User: The target is a helix-turn-helix transcriptional regulator from Lachnospiraceae.

Target sequence: MFIIVEYSAICKVIENPIIKYRTRMKEVIHLFTYAPLWQTLKDKGISQYELIKTYHISTETLDALRKNKSVTMNTLHDICVILDCPIEAVVKIEKGDQ

Starting binder: SLQRMMQKRQVRRLDRQADALLDRLMGSDPADSLVDRAIQLMERSEQVEDEDEAERLLDEAEAIIEFLQENAEAFEEAAAQ

Predicted complex (target, then binder):
Amino acid sequence: MFIIVEYSAICKVIENPIIKYRTRMKEVIHLFTYAPLWQTLKDKGISQYELIKTYHISTETLDALRKNKSVTMNTLHDICVILDCPIEAVVKIEKGDQ
Amino acid sequence: SLQRMMQKRQVRRLDRQADALLDRLMGSDPADSLVDRAIQLMERSEQVEDEDEAERLLDEAEAIIEFLQENAEAFEEAAAQ
Repeated sequence: MFIIVEYSAICKVIENPIIKYRTRMKEVIHLFTYAPLWQTLKDKGISQYELIKTYHISTETLDALRKNKSVTMNTLHDICVILDCPIEAVVKIEKGDQ
Repeated sequence: SLQRMMQKRQVRRLDRQADALLDRLMGSDPADSLVDRAIQLMERSEQVEDEDEAERLLDEAEAIIEFLQENAEAFEEAAAQ
């Protein structure tokens, strides 16, 4: 019963493309992106769930990363150590045409 | 226990499925939220000692992932617009 009610609410959100369209049109200019991080995970065969369970990254940290929100330098250091990669494999600074 | 062993196998399967969905659908706010919910349910299921509660959490996670898989094309089309 509980699963059915929660599932129905999720379906209603999905069926509103106007909300999705508006979100896309309201894209904020990002000062940086974690797009490199997701490619690095894919290249190394590491799932986001594995980051949580094995490497103890919080779900809140991953949510922030997926949304390109600021995280601490300590968090970025930890990610680089976990993935054995340089910072450029995790985050890219957006400088426009530079 | 047999139930717990089956739950661990289910988590591994759902992990692979969630990872594939993120690769396909990340950047779609509704899909990201649903996968995040499923991942939280999977993590919670491995933390609780009550095997029946863990089962219920995994049932919900699986339902979300199946819904995303069945509707993946719709999420991709909405994101492209």

Expert: All structures and binding outcomes here are computed predictions, with no measurements behind them.

User: Binder Glu60, in helix 3, only grazes target Phe2 and Ile3. Does Glu60Leu strengthen the binder's predicted hold?

Expert: No, predicted binding gets much weaker, and the binder has no reliable placement. Such faint contacts do not explain so large a loss. The starting design remains the incumbent.

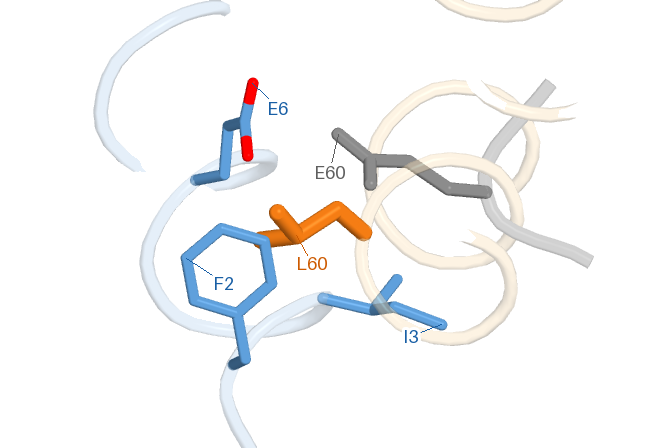
Glu60Leu overlaid on the earlier pose, with the old side chain gray, the new one orange, and target Phe2, Ile3 and Glu6 blue. Each close-up shows one of several predicted models, with close polar atoms joined by dashes; only those that persist from model to model count as bonds in the text.

User: Binder Glu43, in helix 2, rests against target Ile52. Does Glu43Leu cost us any binding?

Expert: No, it brings a large predicted gain. The pose shifts, and leucine nestles against target Tyr49, Ile52 and Lys53. The ring and hydrocarbon portions of these residues probably suit a nonpolar neighbor better than a carboxylate, which is costly to shield from water. This variant becomes the incumbent.

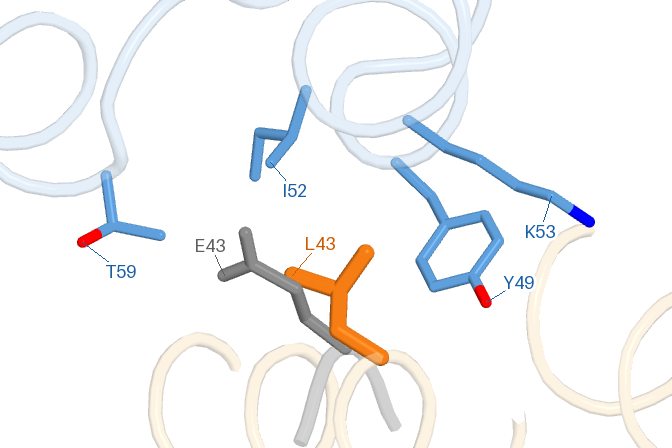
Glu43Leu beside target Tyr49, Ile52, Lys53 and Thr59.

User: Binder Asp19, in helix 1, touches target Ser47. True or false: Asp19Leu strengthens binding.

Expert: False; modelled binding gets far weaker, and no dependable pose emerges. A small polar side chain may fit beside the serine better than a bulkier, oily one. Asp19 stays.

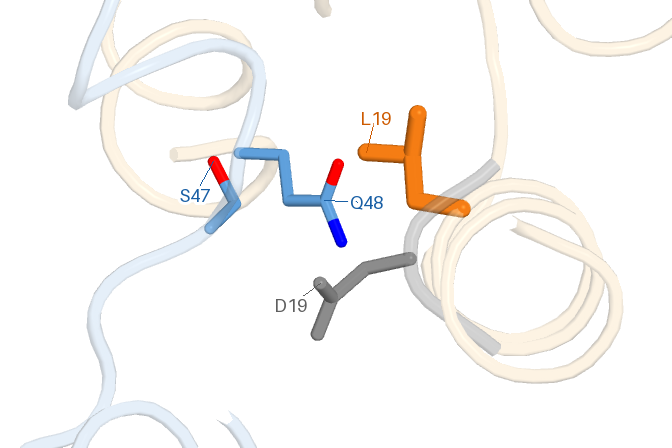
Asp19Leu overlaid on the earlier pose, near target Ser47 and Gln48.

User: Binder Asp15, in helix 1, hydrogen-bonds to target Ser47 and leans on Tyr49. True or false: relative to the incumbent, Asp15Asn would favor binding.

Expert: False; it is predicted to disfavor binding strongly, leaving the pose uncertain. Asparagine is similar in size but swaps a charged oxygen for an amide nitrogen, so the carboxylate may matter as a strong hydrogen-bond acceptor. Asp15 is kept.

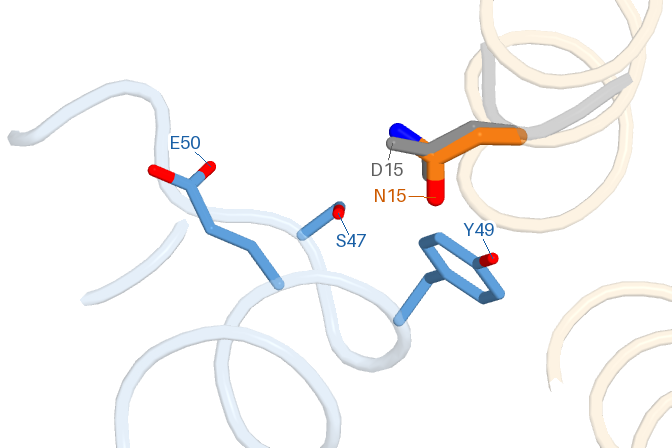
Asp15Asn overlaid on the earlier pose, near target Ser47, Tyr49 and Glu50.

User: Binder Glu46, in helix 2, hydrogen-bonds to target Tyr49 and lies against Lys53, forming a salt bridge. Label Glu46Arg as gain, loss or neutral.

Expert: A large predicted loss. Both bonds disappear, and arginine puts a positive charge near target Lys53, probably turning attraction into repulsion. The incumbent stands.

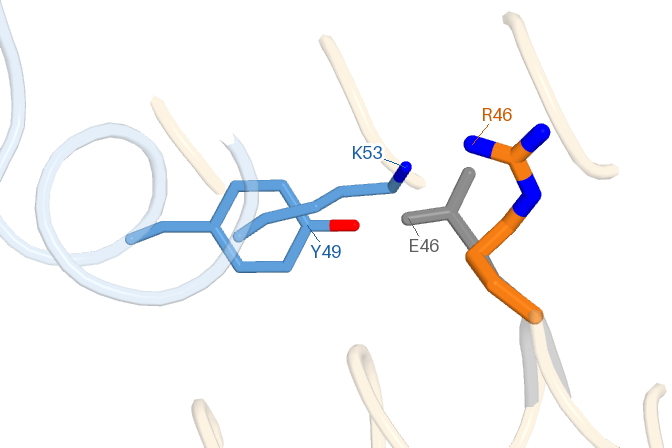
Glu46Arg near target Tyr49 and Lys53, with the old binder overlaid on the new pose.

User: Does Glu46Leu, replacing that same partner of target Tyr49 and Lys53, strengthen the hold?

Expert: No, computed binding gets much weaker, with no trustworthy placement. Leucine's side chain can form neither bond, which suggests that avoiding repulsion is not enough and that glutamate's polar contacts matter. Glu46 stays.

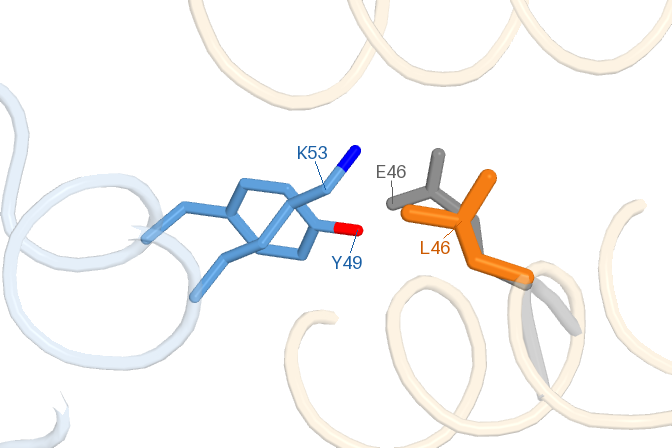
Glu46Leu overlaid on the earlier pose, near target Tyr49 and Lys53.

User: Binder Ile39, in helix 2, sits against target Tyr49. Does Ile39Leu cost us anything?

Expert: No, it gains predicted binding and is carried forward. Leucine reaches both Tyr49 and Ile52 on the target, perhaps because branching farther from the backbone fits this patch better. Elsewhere, binder Asp29 gains a salt bridge to target Lys67, and binder Leu43 trades its packing against Tyr49 for a backbone hydrogen bond to it.

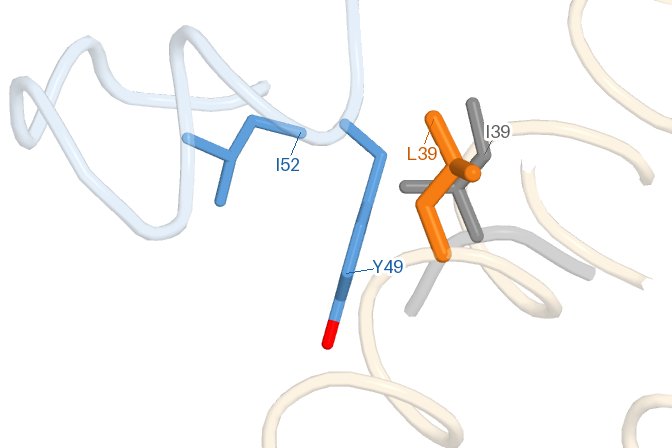
Ile39Leu beside target Tyr49 and Ile52.

User: Binder Asp23, in helix 1, forms a salt bridge with target Lys42. True or false: Asp23Glu strengthens binding.

Expert: False; predicted binding is essentially unchanged. Glutamate makes the same bridge, the flexible lysine presumably accommodating either length. The incumbent keeps Asp23.

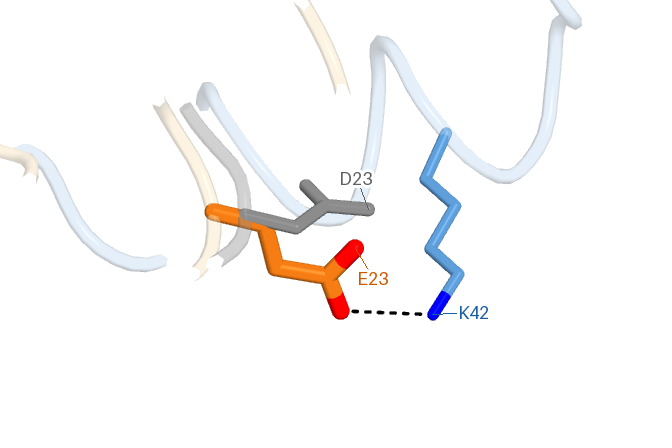
Asp23Glu beside target Lys42.

User: Binder Glu46 still bonds with target Tyr49 and Lys53. True or false: relative to the incumbent, Glu46Val would favor binding.

Expert: False; it is expected to disfavor binding. Valine only brushes those two residues, and binder Met42 and Leu43 lose their backbone hydrogen bonds to Tyr49. As with arginine and leucine, the missing carboxylate is the likely cause. The mutation is dropped.

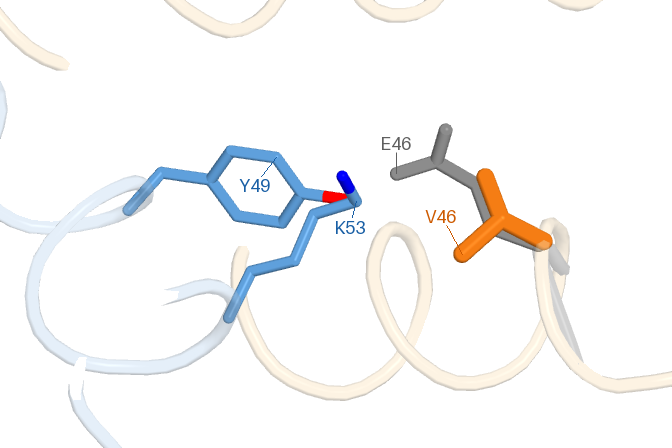
Glu46Val near target Tyr49 and Lys53, with the old binder overlaid on the new pose.

User: Binder Gln40, in helix 2, touches target Thr59 and hydrogen-bonds to it. Is Gln40Lys a gain, a loss or neutral?

Expert: Neutral, as modelled. Lysine still lies against the threonine but lacks the hydrogen bond, suggesting that this bond adds little. Gln40 remains.

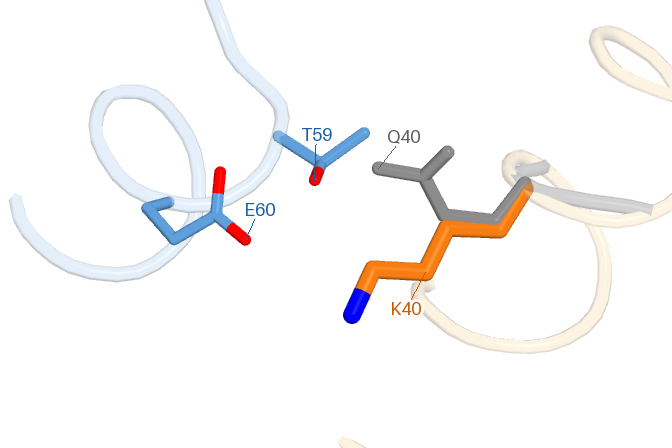
Gln40Lys near target Thr59 and Glu60, with the old binder overlaid on the new pose.

User: Back to binder Asp15, which bonds to target Ser47 and touches Tyr49. Does Asp15Glu strengthen the hold?

Expert: No, predicted binding stays roughly where it was. Glutamate keeps both contacts and adds packing against Ser47, though it approaches the like charge of target Glu50. Set beside the asparagine variant, this suggests that the carboxylate matters more than exact length. Asp15 stays.

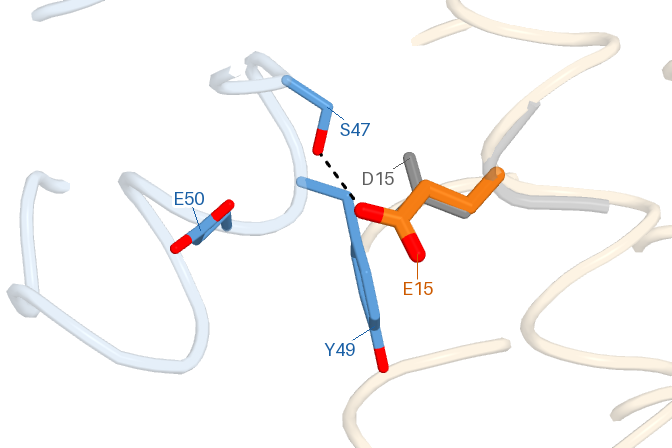
Asp15Glu beside target Ser47, Tyr49 and Glu50.

User: Does Asp15Trp, at that same contact with target Ser47 and Tyr49, cost us anything?

Expert: Yes, predicted binding falls sharply, and no convincing pose remains. Tryptophan removes the carboxylate, and its large ring may also crowd the site. The incumbent is unchanged.

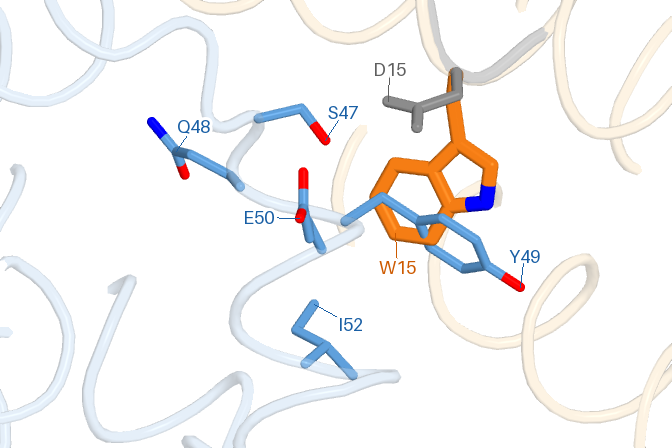
Asp15Trp overlaid on the earlier pose, near target Ser47, Gln48, Tyr49, Glu50 and Ile52.

User: Binder Arg9, in helix 1, has no consistent contact with the target. True or false: Arg9Met strengthens binding.

Expert: False; computed binding is about the same. Methionine finds no lasting partner either, so the position probably lies outside the interface. Arg9 is retained.

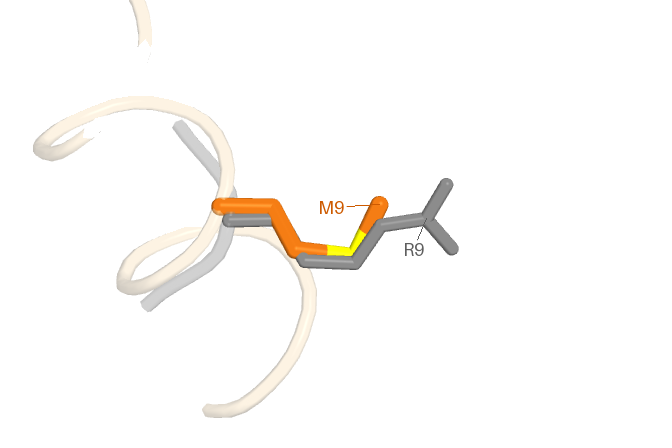
Arg9Met, with no target residue near enough to draw.

User: Binder Asp36, in helix 2, forms a salt bridge with target Arg66 but sits near negatively charged target Asp63. True or false: relative to the incumbent, Asp36Asn would favor binding.

Expert: False; predicted binding is practically unaffected. The pose shifts, asparagine hydrogen-bonds to both residues, and binder Asp32 picks up a salt bridge to Arg66. Giving up one attraction may roughly offset the new bonds and the relief from repulsion. Asp36 stays.

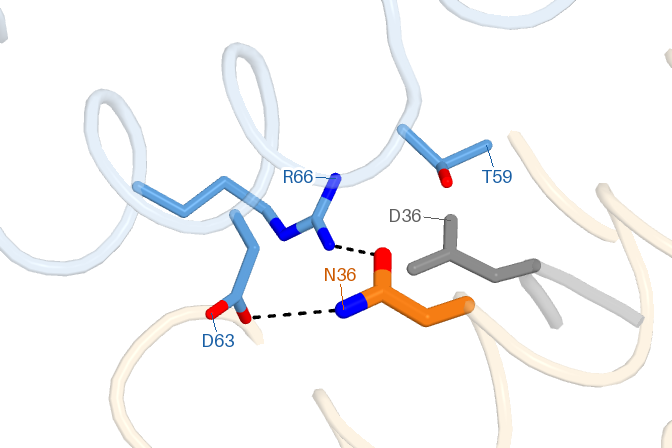
Asp36Asn beside target Thr59, Asp63 and Arg66.

User: Binder Asp19 still rests on target Ser47. How would you label Asp19Leu now that the incumbent carries Leu39: gain, loss or neutral?

Expert: A large predicted loss again, without a reliable pose. The same result in both backgrounds points to a local preference for a small or polar residue. Asp19 is kept.

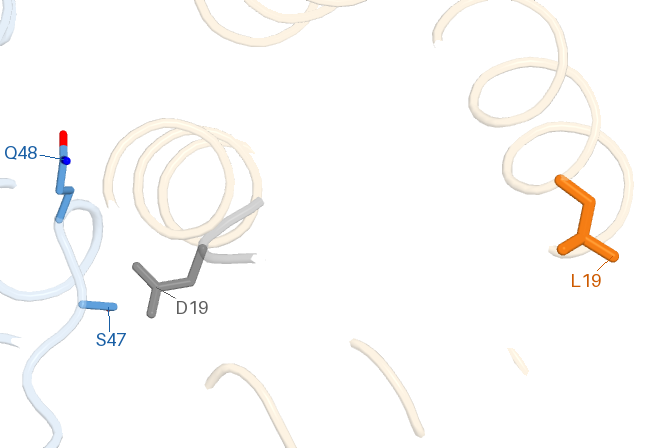
Asp19Leu overlaid on the earlier pose, beside target Ser47 and Gln48.

User: Binder Leu43 lies against target Lys53 and makes a backbone hydrogen bond to Tyr49. Does Leu43Thr strengthen the hold?

Expert: No, modelled binding gets weaker. Threonine scarcely reaches target Tyr49 and Ile52, and is probably too short and polar to fill this spot. Binder Asp32 gains a salt bridge to target Arg66, which apparently does not compensate. Leu43 stays.

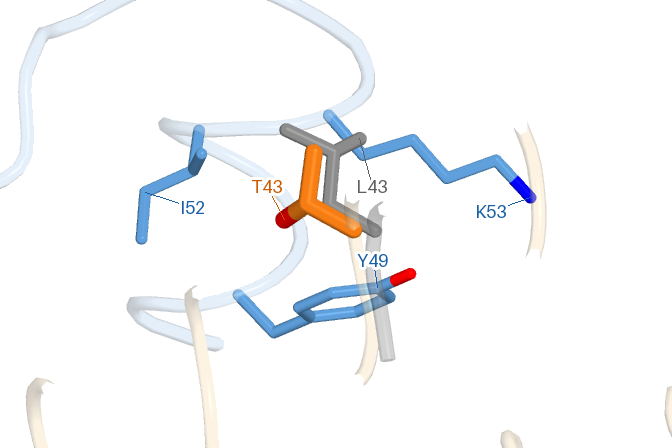
Leu43Thr beside target Tyr49, Ile52 and Lys53.

User: Binder Met26, in a loop, sits against target Trp38 and Arg66. Does Met26Trp cost us anything?

Expert: No cost; predicted binding holds. Tryptophan touches the same pair, while binder Asp19 gains a hydrogen bond to the backbone of target Gln48 and binder Asp32 a salt bridge to Arg66. The site seems to tolerate extra bulk without rewarding it, and Met26 remains.

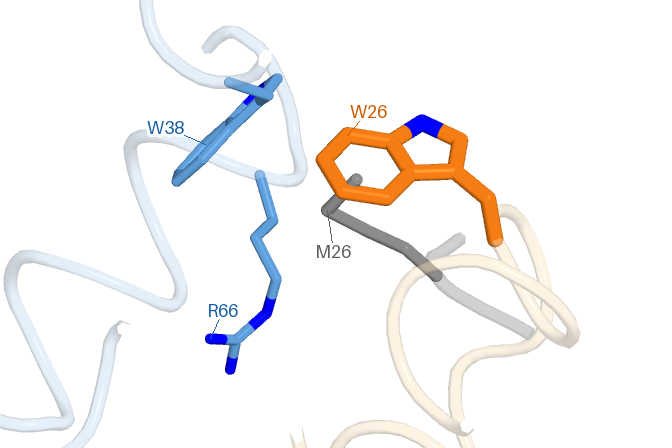
Met26Trp near target Trp38 and Arg66, with the old binder overlaid on the new pose.

User: Binder Asp32, in helix 2, makes only glancing contact with target Arg66 in the incumbent. True or false: Asp32Thr strengthens binding.

Expert: True, predicted binding improves, and this variant becomes the incumbent. Threonine settles against Arg66. Binder Asp19 gains a hydrogen bond to the backbone of target Gln48, while binder Asp23 and Asp36 gain packing against target Lys42 and Thr59, respectively. Threonine's methyl group may suit the arginine's hydrocarbon stem, though the benefit could be spread across these adjustments.

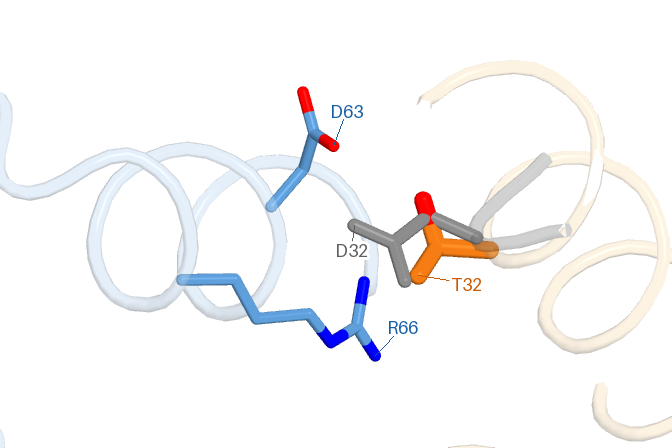
Asp32Thr beside target Asp63 and Arg66.

User: Which design comes out best overall?

Expert: The one carrying Glu43Leu, Ile39Leu and Asp32Thr. It is predicted to bind far better than the start, with a confidently modelled interface.

Final binder: SLQRMMQKRQVRRLDRQADALLDRLMGSDPATSLVDRALQLMLRSEQVEDEDEAERLLDEAEAIIEFLQENAEAFEEAAAQ

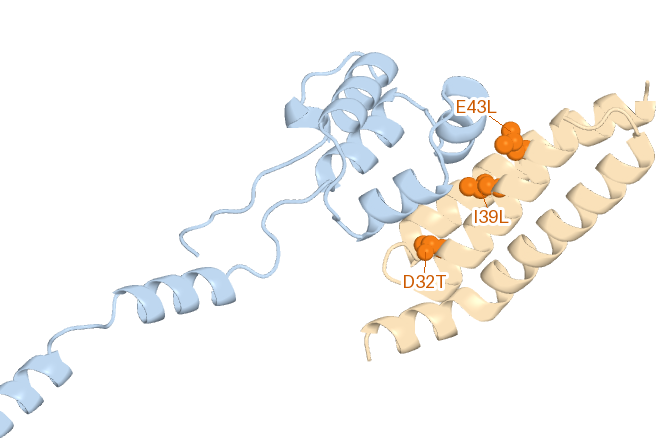
The final complex, with the target pale blue, the binder pale orange and the side chains that differ from the start as orange spheres.

User: What does this target want from a binder?

Expert: The predictions favor nonpolar packing around target Tyr49, Ile52 and Lys53, supplied by leucines at binder positions 39 and 43. Binder Val11 and Met42 also touch Tyr49, though no variant tests them. Beside this patch, they favor specific polar partners: Glu46 for target Tyr49 and Lys53, aspartate or glutamate at position 15 for target Ser47, and Asp19 beside target Ser47 and Gln48.

Near target Arg66, the predictions prefer threonine to aspartate at binder position 32 and accept either methionine or tryptophan at 26. They are indifferent to the mutations tried at 9, 23, 36 and 40.

They disfavor glutamate or threonine at binder position 43, a positive or nonpolar residue at 46, asparagine or tryptophan at 15, and leucine at 19 or, for unclear reasons, at 60. Overall, predicted binding is best when the nonpolar patch is well filled and the acidic side chains around it are preserved.